The target is a putative transcriptional regulator from the archaeon Acidilobus, or possibly one domain of it. Its site is largely helical, with nonpolar side chains lying among glutamates, lysines and an arginine.

Target sequence: MNNARKQLQSPCEVAAREVMPSIRASIAYVLTTEMGLSKYEAARLLGLTPAAISNYLERKRGDKYFDQIVKDPRSMAMVKEAAGLVLVAWFNDKASQRFQYITCTICSSINEAAKRYGCQFLRSLGPAEGLKH

The binder is a nanobody of 120 residues, with this starting sequence: QVQLVESGGGMVQPGGSLRLSCAASGFKLSFSFMSWVRRAPGKGPEWVSSIWGNGDFVLYADSVKGRFTISRDNAKNTLYLQMNSLKPEDTALYYCAKIHLRGKELTFDWGQGTQVTVSS

In silico complex, binder last:
Amino acid sequence: MNNARKQLQSPCEVAAREVMPSIRASIAYVLTTEMGLSKYEAARLLGLTPAAISNYLERKRGDKYFDQIVKDPRSMAMVKEAAGLVLVAWFNDKASQRFQYITCTICSSINEAAKRYGCQFLRSLGPAEGLKH
Amino acid sequence: QVQLVESGGGMVQPGGSLRLSCAASGFKLSFSFMSWVRRAPGKGPEWVSSIWGNGDFVLYADSVKGRFTISRDNAKNTLYLQMNSLKPEDTALYYCAKIHLRGKELTFDWGQGTQVTVSS
Repeated sequence: MNNARKQLQSPCEVAAREVMPSIRASIAYVLTTEMGLSKYEAARLLGLTPAAISNYLERKRGDKYFDQIVKDPRSMAMVKEAAGLVLVAWFNDKASQRFQYITCTICSSINEAAKRYGCQFLRSLGPAEGLKH
Repeated sequence: QVQLVESGGGMVQPGGSLRLSCAASGFKLSFSFMSWVRRAPGKGPEWVSSIWGNGDFVLYADSVKGRFTISRDNAKNTLYLQMNSLKPEDTALYYCAKIHLRGKELTFDWGQGTQVTVSS
């Protein structure tokens, strides 16, 4: 795929195809490895099937940026917070906006179109939406 | 078996402080996703705070942020909630909670709770 083709796509179109699967794989990894959940528990929390979770954990899906995300301490910290927010959403409706903000922030650190042109979705969310610190 | 035993509740005046404890057994607290949840009279459960990631990550409900602090002692396998500047609105039965999958149904394990009453 050449650079001209990437320049014609919105950052979110690129993210959905290339970046979000790696973020989802990283979250599934944290849920099962760091938090001790089974693949069935992670599937229920993420709204996926156990087969989909297995594909992420085996890196059949989401492999492209997985190593970059988990080896960078800043991205990995954001993944860990996002994984916790999946569980907080059980009790608190505002967790989903914070989750979106975090995942879009990770995406912006990887996605070349978002780096170059900025991310309209992040600007519309704002850092203050969702759970406060 | 997983057991959670809350303690440390009591009656205090507005502005007072309490420290709740949750003694955990049957699992390692240190890497678990743990929460405090409260139930006020006549109301459903309200999430208060959560901790995970070896204690690196904490989150608070807006209603308690700046007043409550969640923490844990891994050696004692005990979760804590330090509650400062207590208000009458904080009156509730407080539970610690751990996520649990029973069969294919996602639920939480809770203790019996500890009562906190804030009144003059």

Numbering is sequential along each chain and follows no antibody scheme. All structures and binding effects are computed rather than measured.

At the outset, the binder's CDR1 and CDR2 loops meet target Met35 and residues between Ala77 and Val88. CDR3 reaches target Tyr40, Glu41, Arg44 and Leu45, while the framework covers target Phe91. Each variant is made from, and compared with, the best design so far, called the reference.

## Variant 1: position 57

The first mutation is phenylalanine 57 to tryptophan, in CDR2, where the original ring rests on target Ala77, Lys80 and Glu81. Predicted affinity is essentially unchanged, and the starting design remains the reference. The larger ring keeps target Lys80 and exchanges its other partners for Glu34, apparently an even trade.

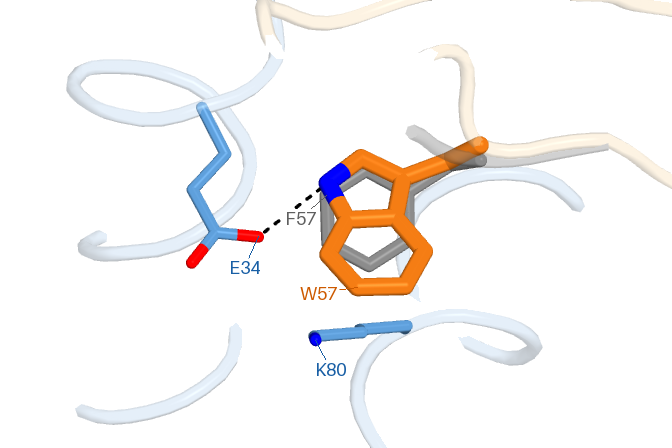
Phenylalanine 57 to tryptophan, with the old side chain in gray overlaid on the new pose, the new one in orange, and target Glu34 and Lys80 in blue. Only one of the repeated predictions is pictured each time, with dashes for its possible hydrogen bonds; the text follows the consensus of the predictions, so the two can differ.

## Variant 2: position 101

In CDR3, leucine 101 to phenylalanine replaces a side chain touching target Tyr40 and Glu41. With this mutation, binding is expected to stay about the same, so it is not kept. The ring lies against target Glu41 and Leu45, which suggests that packing is relocated with little net gain.

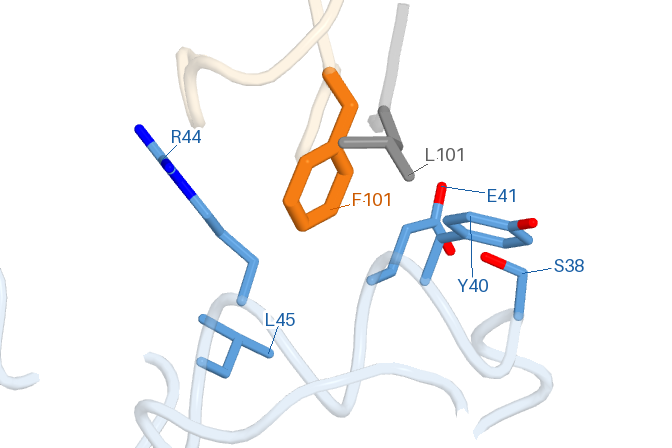
Leucine 101 to phenylalanine, near target Tyr40, Glu41, Arg44 and Leu45.

## Variant 3: positions 52 and 99

Tryptophan 52 to glutamine in CDR2 accompanies isoleucine 99 to tryptophan in CDR3. The original tryptophan contacts target Met35, Glu81 and Gly84 and hydrogen bonds to the Lys80 backbone, while the isoleucine touches target Leu45 and Leu87. The pair is a setback for predicted binding and is dropped. No reliable pose emerges, so lost aromatic packing and crowding at position 99 both remain conjectures.

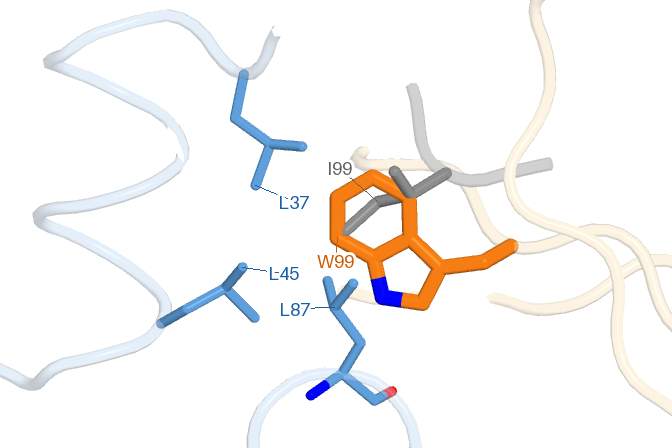
Isoleucine 99 to tryptophan, near target Leu37, Leu45 and Leu87.

## Variant 4: position 53

Glycine 53 to proline alters a CDR2 residue with no lasting target contact. The resulting binder is predicted to be stronger and becomes the reference. Proline settles against target Met35. Elsewhere, binder Pro45 meets target Phe91, binder Trp47 forms a backbone hydrogen bond with that residue, and binder Leu59 moves from target Leu131 to Glu81. Proline probably helps by adding nonpolar surface and restricting the loop's shape.

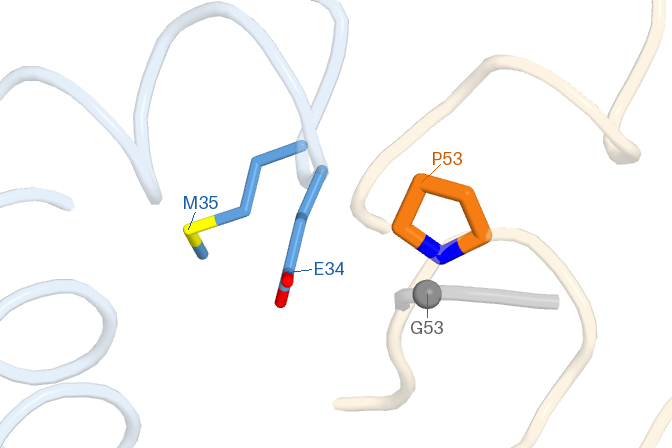
Glycine 53 to proline, with the old binder overlaid on the new pose, near target Glu34 and Met35.

## Variant 5: position 52

Tryptophan 52 to tyrosine changes the adjacent CDR2 ring, which now touches target Val30, Met35 and Lys80. Computed affinity improves, and Tyr52 joins Pro53 in the reference. Tyrosine keeps these partners and hydrogen bonds to the target Lys80 backbone, as tryptophan does in the starting design. Recovering that bond may explain the gain, although binder Phe33 loses touch with target Val88.

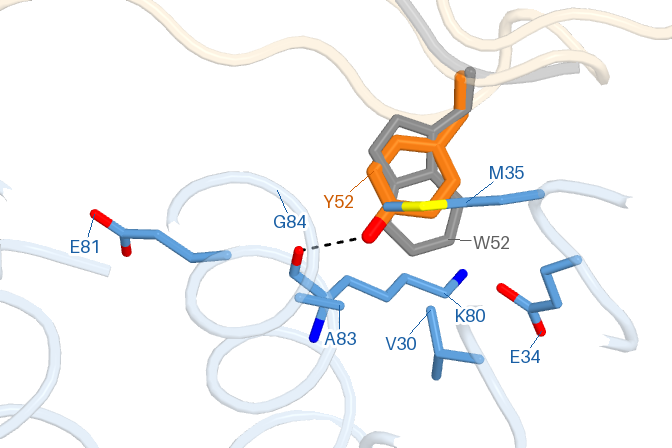
Tryptophan 52 to tyrosine, near target Val30, Met35 and Lys80.

## Variant 6: positions 53 and 105

Proline 53 to aspartate is combined with glutamate 105 to arginine. The proline lies against target Glu34 and Met35, and the glutamate, in CDR3, forms a salt bridge with target Arg44. If both are introduced, binding is expected to weaken greatly, so neither is kept. The pose is uncertain. Each mutation could bring like charges together, but their effects cannot be separated here.

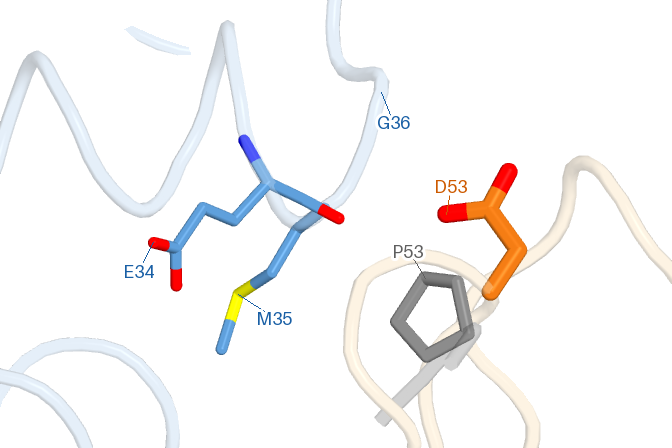
Proline 53 to aspartate, near target Glu34, Met35 and Gly36.

## Variant 7: position 53

Proline 53 to aspartate now comes alone, replacing the ring beside target Glu34 and Met35. It is a large setback for predicted binding, and proline stays. Aspartate only grazes target Glu34, while binder Tyr52 and Phe57 lose target Val30 and Ala77, respectively. Lost packing and a less constrained loop are plausible causes, perhaps compounded by charge repulsion.

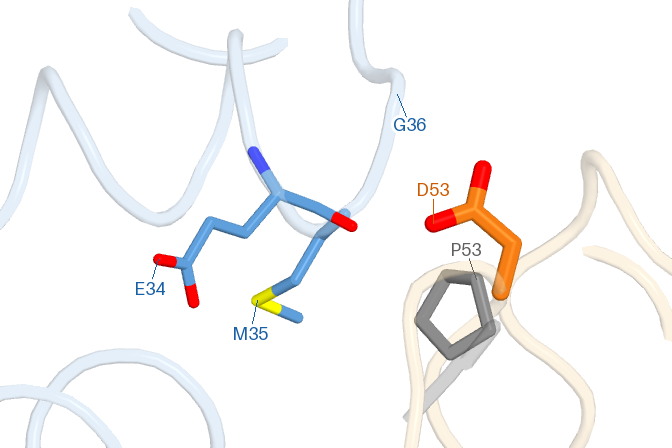
Proline 53 to aspartate alone, beside target Glu34, Met35 and Gly36.

## Variant 8: position 53

Proline 53 to lysine puts a positive charge where the ring meets target Glu34 and Met35. This binder is predicted to be far weaker than the reference and is set aside. Lysine finds no stable partner, the pose shifts, and binder Trp47 loses its packing and hydrogen bond with target Phe91. Since both charges fare badly, proline's shape and nonpolar surface are probably what matter.

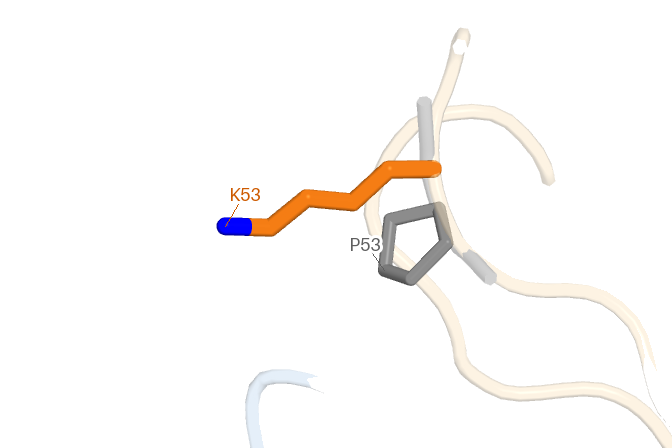
Proline 53 to lysine, with the old binder overlaid on the new pose and no target residue near enough to draw.

## Variant 9: positions 31 and 101

Phenylalanine 31 to tyrosine in CDR1 accompanies leucine 101 to lysine in CDR3. The phenylalanine only brushes target Met35, and the leucine contacts target Tyr40 and Glu41. Modelled affinity is about the same, and the reference stands. Tyrosine makes no persistent contact, while lysine touches target Leu37 and Glu41 and hydrogen bonds to the Gly36 backbone. Both positions seem tolerant, unless opposing effects cancel.

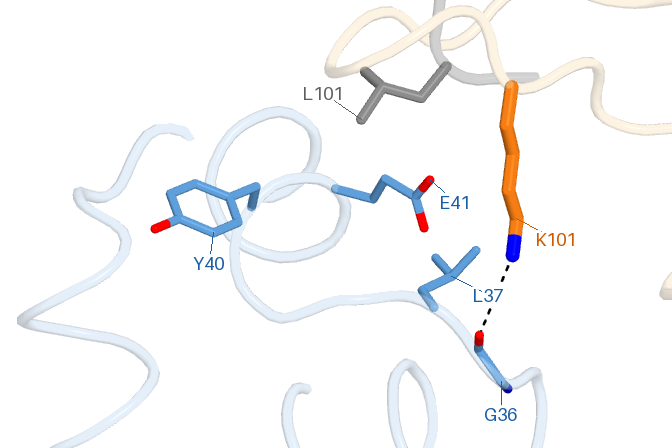
Leucine 101 to lysine, near target Gly36, Leu37, Tyr40 and Glu41.

## Variant 10: positions 53 and 57

Proline 53 to aspartate and phenylalanine 57 to leucine both alter CDR2. The proline touches target Glu34 and Met35, and the phenylalanine touches target Ala77 and Lys80. With both mutations, binding is expected to weaken sharply, and neither is retained. Aspartate forms a salt bridge with target Lys80 but sits near the negative Glu34; leucine contacts target Lys80 and Glu81. Aspartate alone gives a large loss, so leucine's share is unknown.

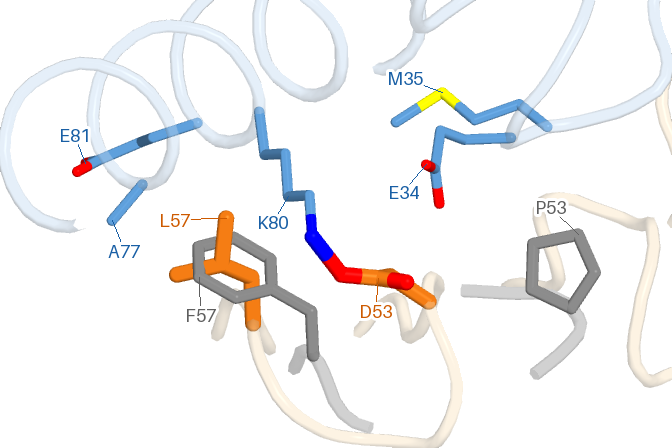
Proline 53 to aspartate and phenylalanine 57 to leucine, near target Glu34, Met35, Lys80 and Glu81.

## Variant 11: positions 101 and 104

Leucine 101 to phenylalanine is paired with lysine 104 to histidine in CDR3. The leucine contacts target Tyr40 and Glu41, and the lysine's backbone hydrogen bonds to target Arg44. Together they improve predicted binding, and both enter the reference. Phenylalanine covers target Leu37, Glu41 and Leu45, while histidine takes over target Tyr40. The rings may complement each other, since the phenylalanine alone is neutral in the starting design, but neither can be credited separately.

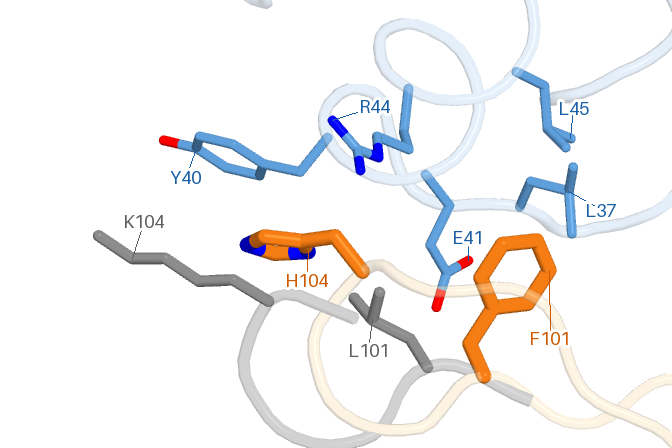
Leucine 101 to phenylalanine and lysine 104 to histidine, near target Leu37, Tyr40, Glu41 and Leu45.

## Variant 12: position 106

Leucine 106 to valine shortens a CDR3 side chain resting on target Leu45 and Leu87. The binder is comparable to the reference in predicted strength, and leucine stays. Valine reaches only target Leu45, which binder Ile99 now also touches, possibly compensating for the shorter side chain.

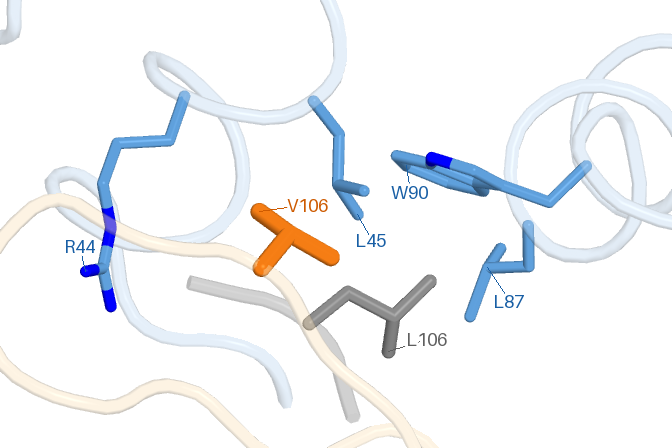
Leucine 106 to valine, near target Arg44, Leu45, Leu87 and Trp90.

## Variant 13: positions 57 and 108

Phenylalanine 57 to leucine comes with phenylalanine 108 to tyrosine. The CDR2 ring spans target Ala77, Lys80 and Glu81, and the CDR3 ring meets target Phe91. Computed affinity falls steeply, and the pair is discarded. Leucine retains only target Lys80, and binder Tyr52 and Pro53 lose target Val30 and Met35, respectively. Binder Tyr108 keeps target Phe91 and adds a hydrogen bond to the Leu87 backbone. Looser CDR2 packing is a plausible cause, though neither mutation is isolated.

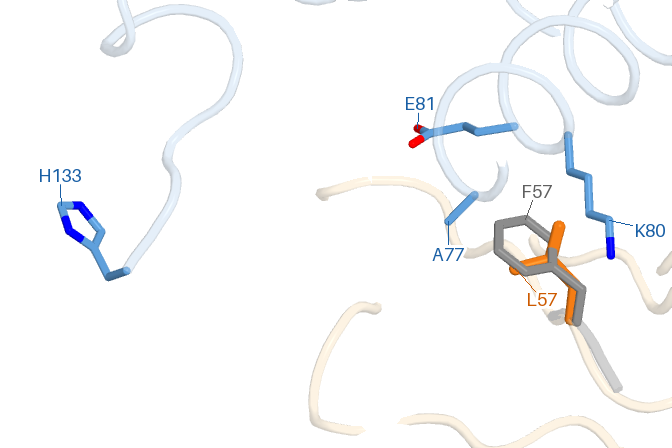
Phenylalanine 57 to leucine, near target Ala77, Lys80, Glu81 and His133.

## Variant 14: positions 57 and 105

Phenylalanine 57 to tryptophan enlarges the ring on target Ala77, Lys80 and Glu81, while glutamate 105 to glutamine neutralizes the partner of target Arg44. If both are introduced, binding is predicted to weaken, so the reference stands. Tryptophan holds target Ala77 and Lys80, but glutamine has no lasting contact. The missing salt bridge is the likelier cause, though tryptophan's neutral effect is known only for the starting design.

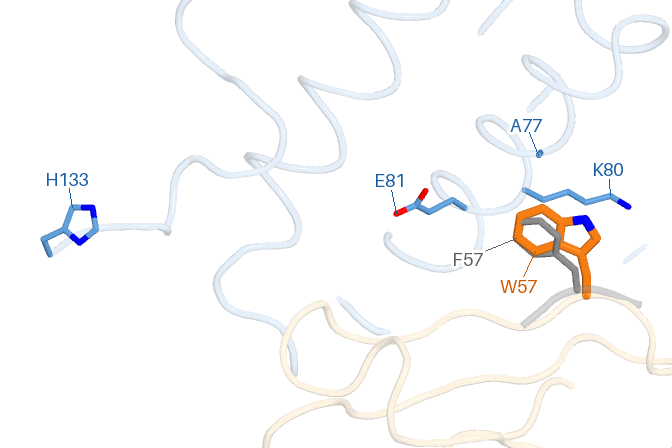
Phenylalanine 57 to tryptophan, near target Ala77, Lys80, Glu81 and His133.

## Variant 15: position 106

Leucine 106 to tyrosine places a ring where CDR3 meets target Leu45 and Leu87. The mutation is neutral for modelled binding and is not kept. Tyrosine touches only target Leu45, and binder His104 loses target Tyr40. As with valine, contact with target Leu45 may be enough at this position.

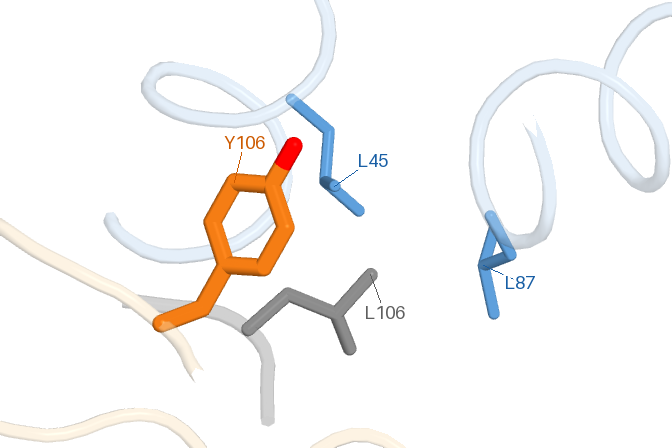
Leucine 106 to tyrosine, near target Leu45 and Leu87.

## Variant 16: position 57

Phenylalanine 57 to lysine substitutes a flexible, charged chain for the ring on target Ala77, Lys80 and Glu81. The binder is predicted to be much weaker, and phenylalanine stays. No dependable pose is available to explain this, but lost ring packing and repulsion from target Lys80 are both possible.

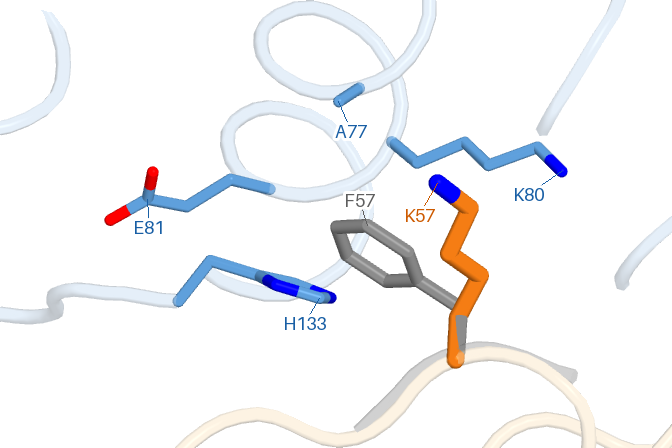
Phenylalanine 57 to lysine, overlaid on the reference pose, near target Ala77, Lys80 and Glu81.

## Variant 17: position 105

Glutamate 105 to aspartate shortens the CDR3 acid paired with target Arg44. Predicted affinity is effectively unchanged, and glutamate is retained. Aspartate preserves the salt bridge, suggesting that charge matters more here than length.

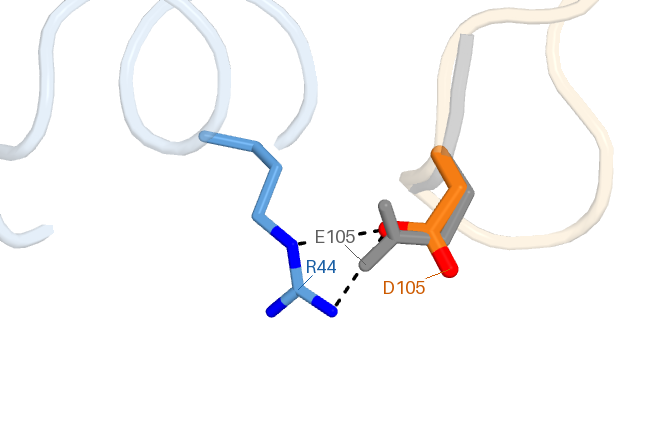
Glutamate 105 to aspartate, beside target Arg44.

## Variant 18: position 104

Histidine 104 to leucine replaces the CDR3 ring against target Tyr40. With this mutation, binding is expected to stay much the same, and histidine remains. Leucine touches target Tyr40 and Glu41, while binder Ile99 loses target Leu87. Packing here apparently does not require an aromatic ring.

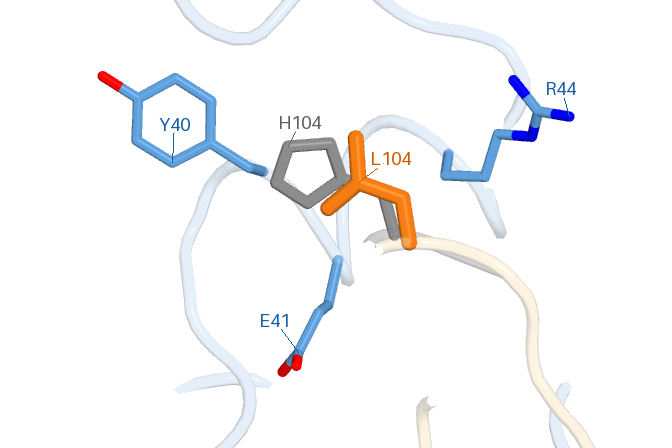
Histidine 104 to leucine, near target Tyr40, Glu41 and Arg44.

## The resulting design

The best design is variant 11, which is predicted to bind far better than the starting nanobody. It carries glycine 53 to proline, tryptophan 52 to tyrosine, leucine 101 to phenylalanine and lysine 104 to histidine, and its interface is modelled with confidence.

Final sequence: QVQLVESGGGMVQPGGSLRLSCAASGFKLSFSFMSWVRRAPGKGPEWVSSIYPNGDFVLYADSVKGRFTISRDNAKNTLYLQMNSLKPEDTALYYCAKIHFRGHELTFDWGQGTQVTVSS

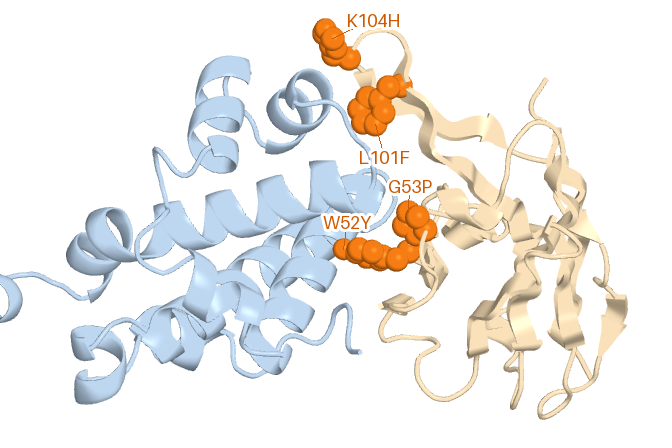
The final complex, with the target in pale blue, the binder in pale orange and the mutated side chains as orange spheres.

## What the target favors

The predictions favor closely fitted rings in CDR2: Tyr52 against target Val30 and Met35 with a hydrogen bond to the Lys80 backbone, Pro53 on target Met35, and an aromatic residue at position 57 along target Lys80. Although this surface bears charges, the predictions argue against aspartate or lysine at binder position 53 and lysine at 57.

CDR3 appears more tolerant. The favored arrangement puts binder Phe101 on target Leu37, Glu41 and Leu45, with histidine or leucine at position 104 against target Tyr40. Binder position 106 accepts leucine, valine or tyrosine. Either acid at position 105 pairs with target Arg44, and removing that charge is probably best avoided.

The remaining interface is largely nonpolar. Binder Phe33 and Ile99 meet target Leu87, while binder Val37, Pro45, Trp47, Phe108 and Trp110 surround target Phe91. None of these is mutated alone, so their individual worth is unknown, but the design the predictions favor keeps them all.